Researcher: The target is the cobalamin biosynthesis protein CbiX from Sphaerotilaceae: MSRALILLAHGARNPAWAAPFEAVVERIRAVQPALTVRLAFLELMPPDLTTVLHELAEAGTTDIEVMPMFLGGAGHVLRDVPPILEAVQAERDLRIHMHPALGQWAGMVEAMAAVCLSVLQGPRP

The starting minibinder is: PSEEEAPEWLFKPIRSPRDRRRIEELIRFLQRKLRELFRELAQAGDDDRERVEQMIFHVVLIILIFRQKLAEN

A model of the two together, with the target as the first chain:
Amino acid sequence: MSRALILLAHGARNPAWAAPFEAVVERIRAVQPALTVRLAFLELMPPDLTTVLHELAEAGTTDIEVMPMFLGGAGHVLRDVPPILEAVQAERDLRIHMHPALGQWAGMVEAMAAVCLSVLQGPRP
Amino acid sequence: PSEEEAPEWLFKPIRSPRDRRRIEELIRFLQRKLRELFRELAQAGDDDRERVEQMIFHVVLIILIFRQKLAEN
């Protein structure tokens, strides 16, 4: 079994938008260097999800985990993902698992709560 | 500090107390930005809601990365 992880982000016109997602990719690679991890975008920035899926299949990947880099799992942009997966799976022998959006995971909820609470504190020396 | 400087610091190592202070200043700037985004979200119509939520997620993620960076140094 050859397994890969895709971080799927929205994209934006400003290329600097990608920077925090790229930093997460770099951290994952540092922790688990044998894991294939890719960043893909739904729109506005390369590479798009379709391109990354085909590239992984051509490299011999059989199993793909997709982590949506979003707060919620319900939104008009995420409605476009299943047709993309279906179109690629019609051409490639891939098993693809779409996870709940990152913002819905308990560990991320806890981290975000800490950030929100930090906004209530005044400046520190 | 500016929104443009924050992406650069995501990849630079902390090498001095000056670098550490710069990251702390960027965090405070991003916290102010986050407060503005929460106000914007409260006023957002259906067309803008998802965009504002994505901007909030983006800022929160940068803050988390910076806090981890400070904790490691």
């Amino acid at each position: 079994m050859s397994r890969a992880l895709i971080l799927l982000a929205h994209g934006a016109r400003n290329p600097a938008w990608a920077a925090p997602f790229e930093a997460v990719v770099e951290r994952i690679r540092a922790v688990q260097p044998a894991l294939t991890v890719r960043l893909a975008f739904l729109e506005l920035m390369p590479p798009d999800l379709t391109t990354v899926l085909h590239e992984l299949a051509e490299a011999g990947t059989t199993d793909i985990e997709v982590m949506p880099m979003f707060l919620g799992g319900a939104g008009h942009v995420l409605r476009d993902v299943p047709p993309i997966l279906e179109a690629v799976q019609a051409e490639r022998d891939l098993r693809i698992h779409m996870h709940p959006a990152l913002g819905q995971w308990a560990g991320m909820v806890e981290a975000m709560a800490a950030v929100c609470l930090s906004v209530l504190q005044g400046p520190r020396p | 500090p500016s929104e443009e400087e924050a992406p650069e610091w995501l990849f630079k190592p902390i090498r001095s107390p000056r670098d550490r202070r710069r990251i702390e200043e960027l965090i405070r700037f991003l916290q102010r930005k986050l407060r503005e985004l929460f106000r914007e979200l409260a006023q957002a119509g259906d067309d803008d809601r998802e965009r504002v939520e994505q901007m909030i997620f983006h800022v929160v993620l940068i803050i988390l990365i910076f806090r981890q960076k400070l904790a490691e140094n």

Modeller: Nothing here is measured; every structure and every effect on binding is a prediction.

Researcher: The first round edits the binder's helix 2 with Gln31→Pro. How does it rank against its parent, the starting design?

Modeller: Far below in predicted binding. Gln31 hydrogen-bonds to target Ser118 and rests against Val119, while the proline variant has no reliable bound structure. Proline lacks a backbone amide hydrogen, so it probably disrupts the helix.

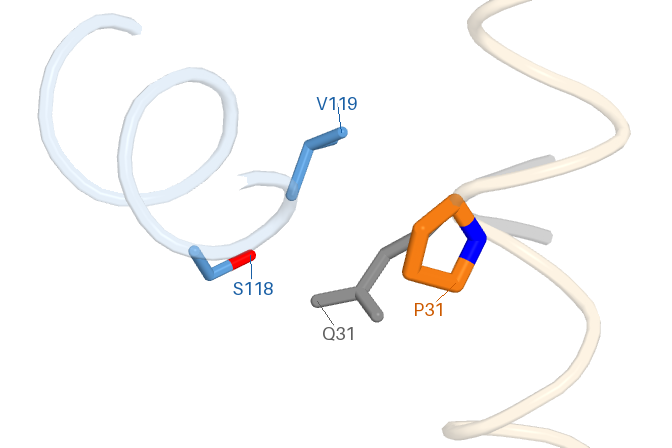
Gln31→Pro beside target Ser118 and Val119, with the old side chain gray, the new one orange and target residues blue. The close-ups each come from a single predicted structure, whose polar contacts are dashed; some don't hold up in repeat predictions, and the text doesn't count them.

Researcher: Do Pro7→Ile, Phe38→Tyr, Gln54→Lys and Phe57→Tyr improve binding, or are they a liability?

Modeller: A severe predicted liability. In the parent, Pro7 touches target Ala16, Phe38 meets target Cys116, and Gln54 hydrogen-bonds to the target's Met69 backbone. Phe57 sits among target Met69, Phe70, Leu71, Leu102 and Met112. The variant cannot be placed with confidence. Polar groups may suit these greasy surfaces poorly, but no edit is isolated.

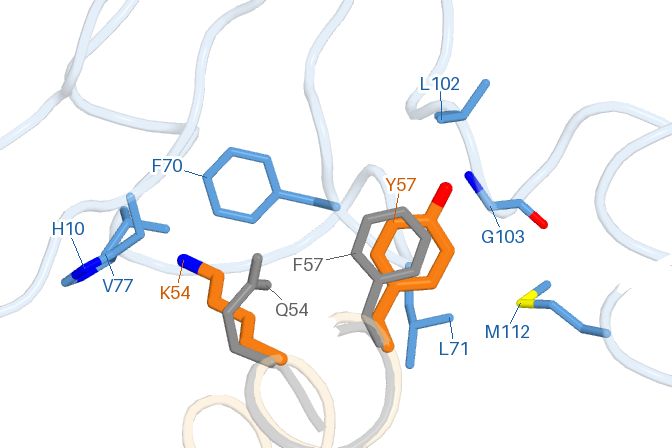
Phe57→Tyr and Gln54→Lys laid onto the parent's pose, near target His10, Phe70, Leu71, Leu102 and Met112.

Researcher: In brief, what is the effect of Glu50→Val with Phe57→Tyr, both in helix 3?

Modeller: Strongly negative, as modelled. Glu50 hydrogen-bonds to target His76 and touches Gly75 and Val77; valine only grazes His76. Tyr57 keeps target Met69, Phe70 and Leu71 but trades Leu102 and Met112 for Phe21. Binder Glu53 and Leu61 also lose target Leu71 and Val24, respectively. Either edit could be responsible.

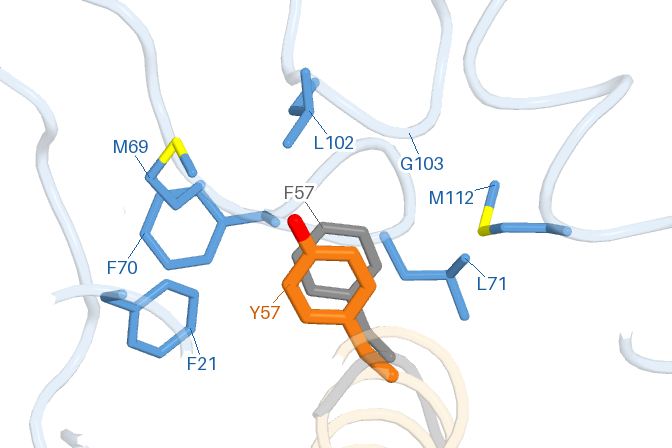
Phe57→Tyr among target Phe21, Met69, Phe70, Leu71, Leu102 and Met112.

Researcher: Compared with the parent, does Gln31→Lys improve binding?

Modeller: No, predicted binding is on a par, so the parent stays. Lysine keeps the hydrogen bond to target Ser118 and the contact with Val119, and also leans on Ser118. One long side chain with a hydrogen-bond donor apparently substitutes for another.

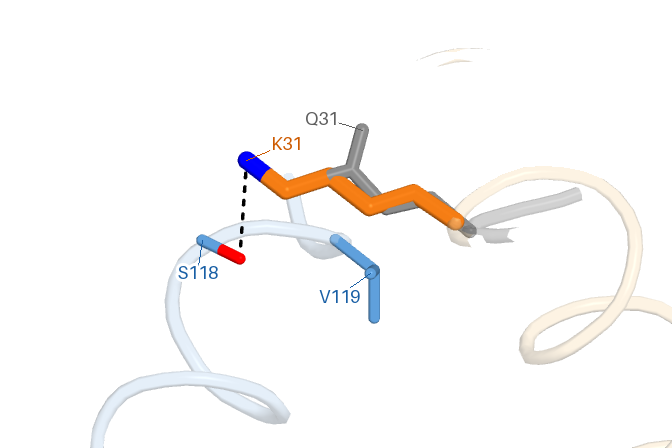
Gln31→Lys beside target Ser118 and Val119.

Researcher: With Phe38→Leu in helix 2, does the binder hold on any differently?

Modeller: Yes, it is predicted to hold on better, and this becomes the parent. Phe38 touches target Cys116, whereas leucine has no lasting target contact, so the contacts don't explain the gain. The smaller side chain may let the binder's helices settle more comfortably.

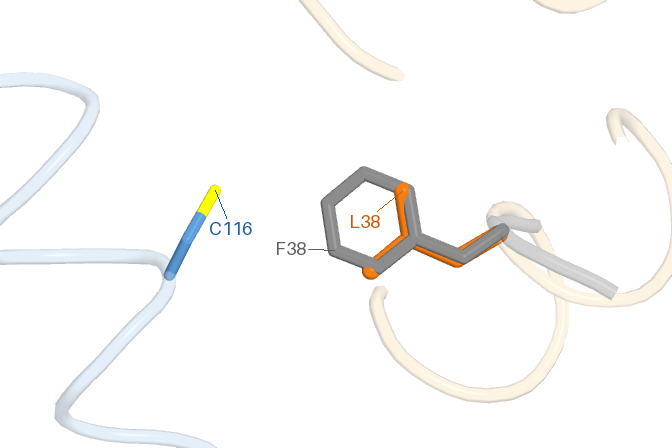
Phe38→Leu near target Cys116.

Researcher: Where does a variant with Glu50→Gln, Met55→Phe, Ile63→Met and Leu64→Trp rank?

Modeller: Far below the parent in computed binding. Along the parent's helix 3, Glu50 meets the target's His76 loop, Met55 brushes target Trp17, Ile63 touches target Val115, and Leu64 fits against target Met108, Ala111 and Val115. The variant has no dependable placement. The larger rings may crowd the interface, though the four edits cannot be separated.

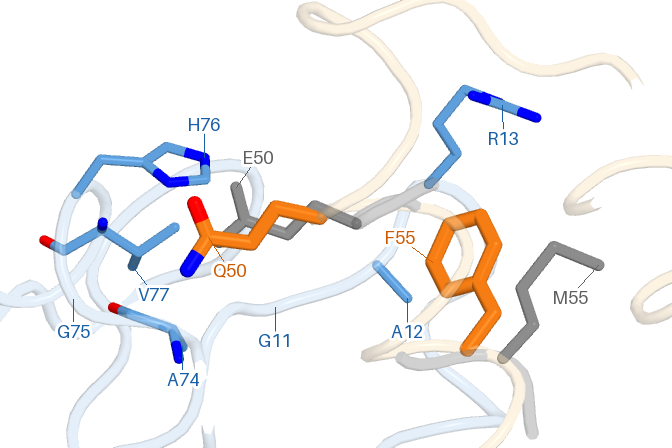
Glu50→Gln and Met55→Phe near target Gly11 to Arg13 and Ala74 to Val77.

Researcher: Is Pro7→Gly with Ile62→Thr an improvement or a liability?

Modeller: A predicted improvement, and both edits carry forward. In helix 1, Pro7 skims target Ala16 and Ala19, while glycine skims only Ala19. In helix 3, Thr62 touches target Pro20 more lightly than isoleucine does. Meanwhile, binder Phe57 gains target Phe21. Smaller residues may let helix 3 seat differently, but neither edit earns the credit alone.

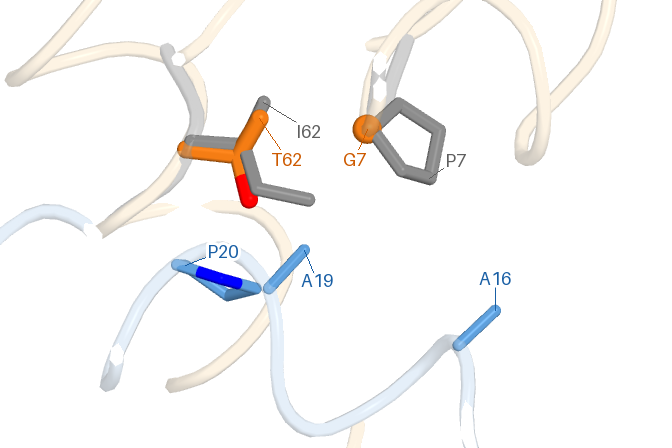
Pro7→Gly and Ile62→Thr beside target Ala16, Ala19 and Pro20.

Researcher: What is the effect of Leu10→Val with Glu50→Asn?

Modeller: Negative, by prediction. Leu10 in helix 1 covers target Ala19 and Pro20, but the shorter valine reaches only Ala19. Asn50 keeps the hydrogen bond to target His76 and loses Gly75. Reduced reach at either position could account for it.

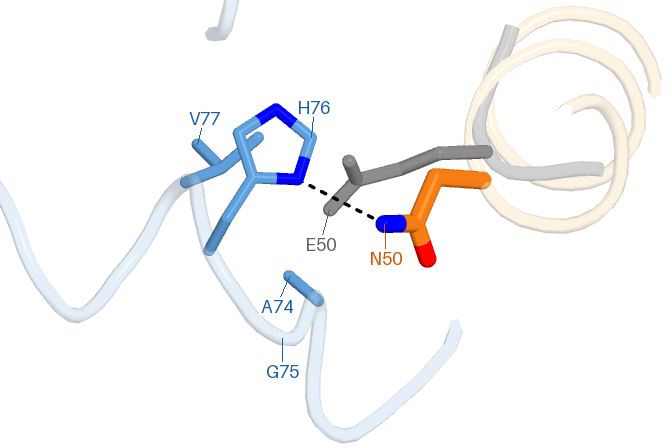
Glu50→Asn beside target Ala74, Gly75, His76 and Val77.

Researcher: Does the version with Glu4→Asp and Asp47→Gly bind better than the parent?

Modeller: No, modelled binding is about equal, and neither edit is kept. Glu4 has no persistent target contact, and aspartate only brushes target Asn14 and Ala16. Binder position 47 has no steady partner on the target either way. Glu50 gains packing against target His76, without evident benefit.

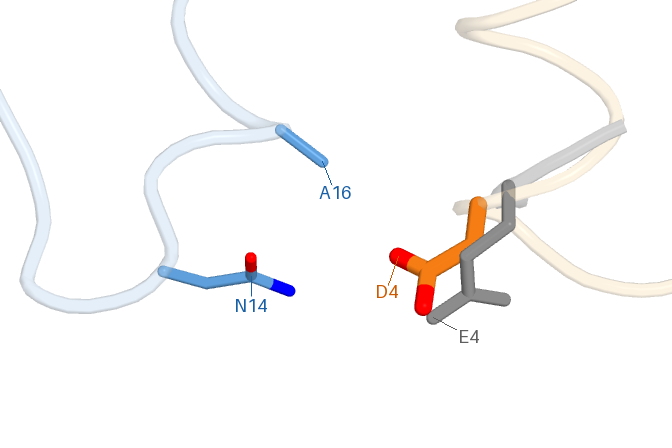
Glu4→Asp near target Asn14 and Ala16.

Researcher: If Val60→Glu and Ile63→Val go into helix 3, does the hold change?

Modeller: Yes, the binder is predicted to lose much of its hold. Val60 lies against target Met112 and Val115, and Ile63 also meets that valine. The variant yields no trustworthy complex. Burying a charge on this hydrophobic patch is a plausible cause, although shortening Ile63 may contribute.

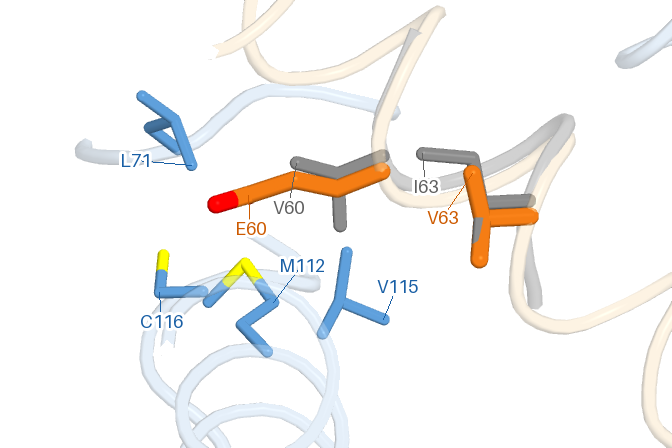
Val60→Glu and Ile63→Val laid onto the parent's pose, near target Leu71, Met112, Val115 and Cys116.

Researcher: How does Phe57→Tyr alone rank against the parent?

Modeller: Far below it in predicted binding. Phe57 nestles among target Phe21, Met69, Phe70, Leu71 and Leu102. Tyrosine loses Phe21 and Leu102 and picks up Met112, while binder Glu50 loses target Gly75. The hydrophobic pocket seems to accommodate the added hydroxyl poorly, which also fits both earlier rounds containing this edit.

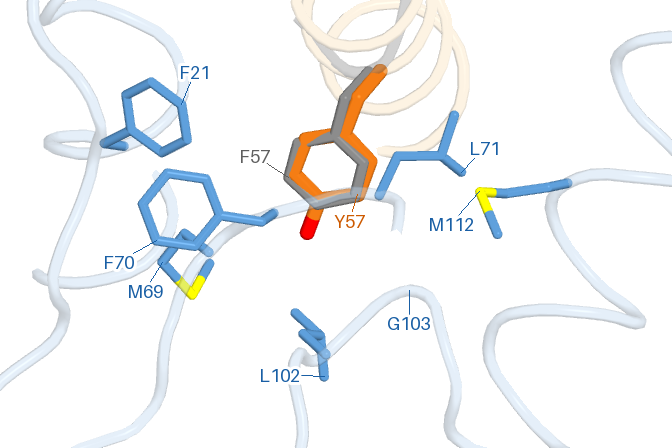
Phe57→Tyr among target Phe21, Met69, Phe70, Leu71, Leu102 and Met112.

Researcher: Do Phe11→His, Gln54→Val, His58→Glu and Glu72→Asp help binding or harm it?

Modeller: They are expected to harm it greatly. Phe11 lies along target Ala19, Glu22, Ala23 and Glu26; histidine offers only a hydrogen bond to Glu26. Val54 gives up glutamine's contacts with target His10 and Phe70. Glu58 still touches target Trp17 and Phe21, but loses Pro20 and the hydrogen bond to Trp17's backbone. The shorter Asp72 loses the salt bridge to target Arg27. Any of these losses could matter.

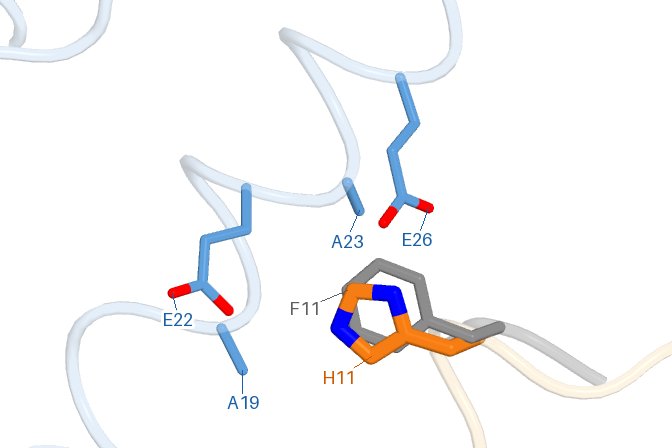
Phe11→His beside target Ala19, Glu22, Ala23 and Glu26.

Researcher: What is the effect of Arg35→Ala in helix 2?

Modeller: Neutral, as computed, so arginine stays. Arg35 touches target Val119 and hydrogen-bonds to its backbone; alanine does neither. Binder Glu50 shifts its packing from target Gly75 to His76. Arginine's hydrogen bond seems to add little, perhaps because water can replace it.

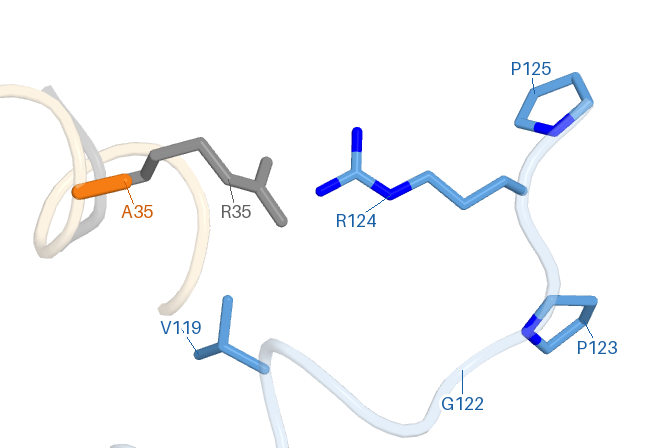
Arg35→Ala near target Val119 and Gly122 to Pro125.

Researcher: Is binding improved by Phe11→Val, Arg28→Ile, Leu34→Val and His58→Tyr?

Modeller: No, predicted binding declines sharply. Val11 loses phenylalanine's whole patch, and Val34 loses leucine's contact with target Val119. Tyr58 still touches target Trp17 but loses the backbone hydrogen bond, Pro20 and Phe21. New contacts, including one from the previously unengaged binder position 28 to target Pro123, don't compensate. Both rounds editing binder positions 11 and 58 fare badly, though neither isolates them.

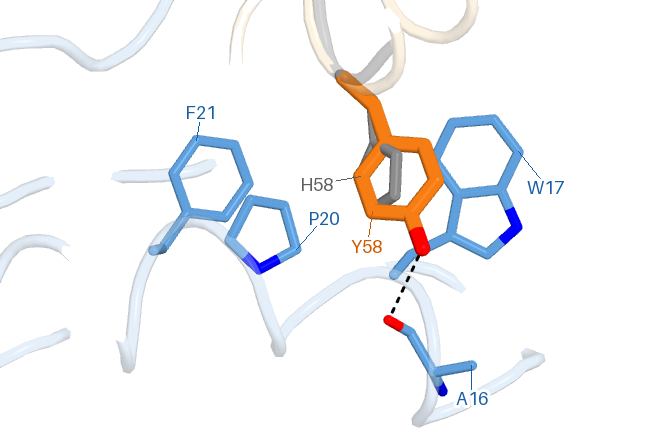
His58→Tyr beside target Ala16, Trp17, Pro20 and Phe21.

Researcher: With Glu4→Asp, Gln31→Lys, Glu40→Gln and Val59→Thr, does the binder hold on differently?

Modeller: Yes, its predicted hold is better, and all four edits enter the parent. Asp4 gains a hydrogen bond to target Asn14, and Lys31 keeps the one to target Ser118. Binder positions 40 and 59 have no stable target contact before or after. Binder Met55 and Ile65 gain packing against target Trp17 and Ala23, respectively. Asp4 and Lys31 each appear in an earlier neutral round, so the gain may depend on the other edits or on the combination.

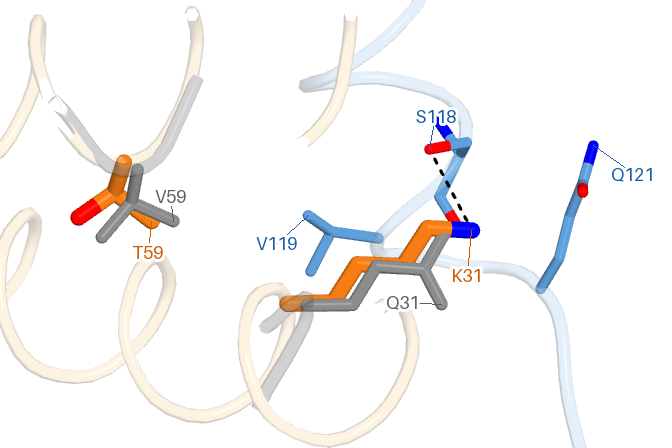
Gln31→Lys and Val59→Thr with target Ser118, Val119 and Gln121.

Researcher: Where does Arg35→Ala with Lys69→Arg rank?

Modeller: Level with the parent in predicted binding, so neither edit is kept. Ala35 loses the backbone hydrogen bond to target Val119 and only grazes that residue, again suggesting the bond is dispensable. Neither side chain at binder position 69 steadily engages the target.

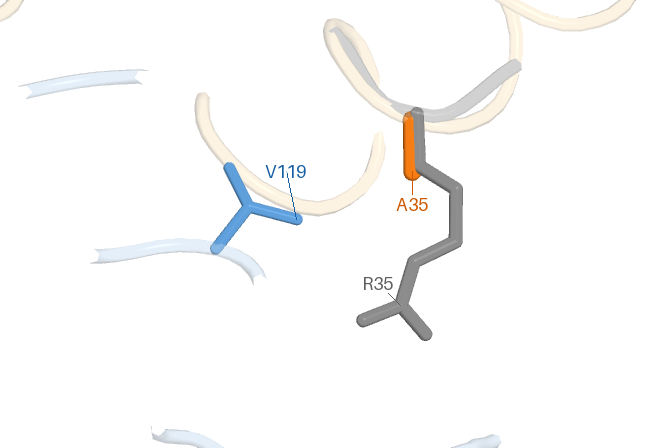
Arg35→Ala beside target Val119.

Researcher: Which design is best overall?

Modeller: The one carrying Glu4→Asp, Pro7→Gly, Gln31→Lys, Phe38→Leu, Glu40→Gln, Val59→Thr and Ile62→Thr. Its predicted binding is far better than the starting design's, and its interface is modelled with confidence. Its sequence is: PSEDEAGEWLFKPIRSPRDRRRIEELIRFLKRKLRELLRQLAQAGDDDRERVEQMIFHTVLTILIFRQKLAEN

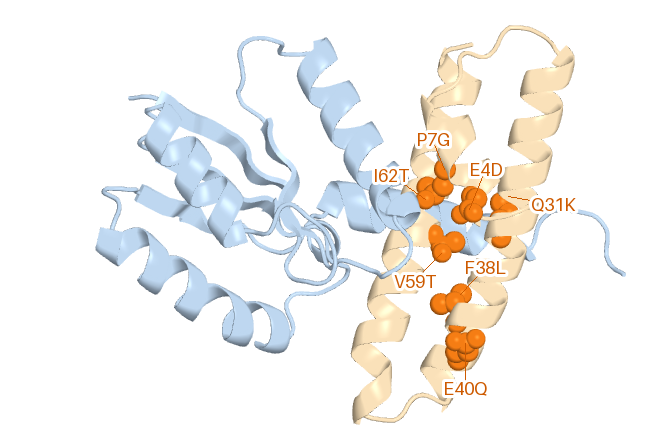
The whole final complex, with the target pale blue, the binder pale orange and side chains that differ from the start as orange spheres.

Researcher: What does this target want from a binder?

Modeller: The predictions favor a largely hydrophobic face on helix 3. The clearest preference is phenylalanine over tyrosine at binder position 57, in the pocket of target Phe21, Met69, Phe70, Leu71 and Leu102. Aliphatic Val60, Ile63 and Leu64 cover the target helix around Val115, while binder Leu61 and Ile65, with Leu10 and aromatic Phe11 from helix 1, cover the target helix around Pro20.

Polar partners complete the modelled interface: His58 for the target's Trp17 backbone, Gln54 for target His10 and Phe70, Glu50 for target His76, and Glu72 for target Arg27. Support for these, and for the hydrophobic positions other than 57, comes only from contacts and combined edits. In helix 2, glutamine or lysine at 31 serves target Ser118, leucine is favored over phenylalanine at 38, and Arg35 appears optional.

The predictions argue against proline at binder position 31 and tyrosine at 57. Less certainly, they disfavor a charge at 60, bulky rings at 55 and 64, smaller side chains at 10 and 11, and replacing His58.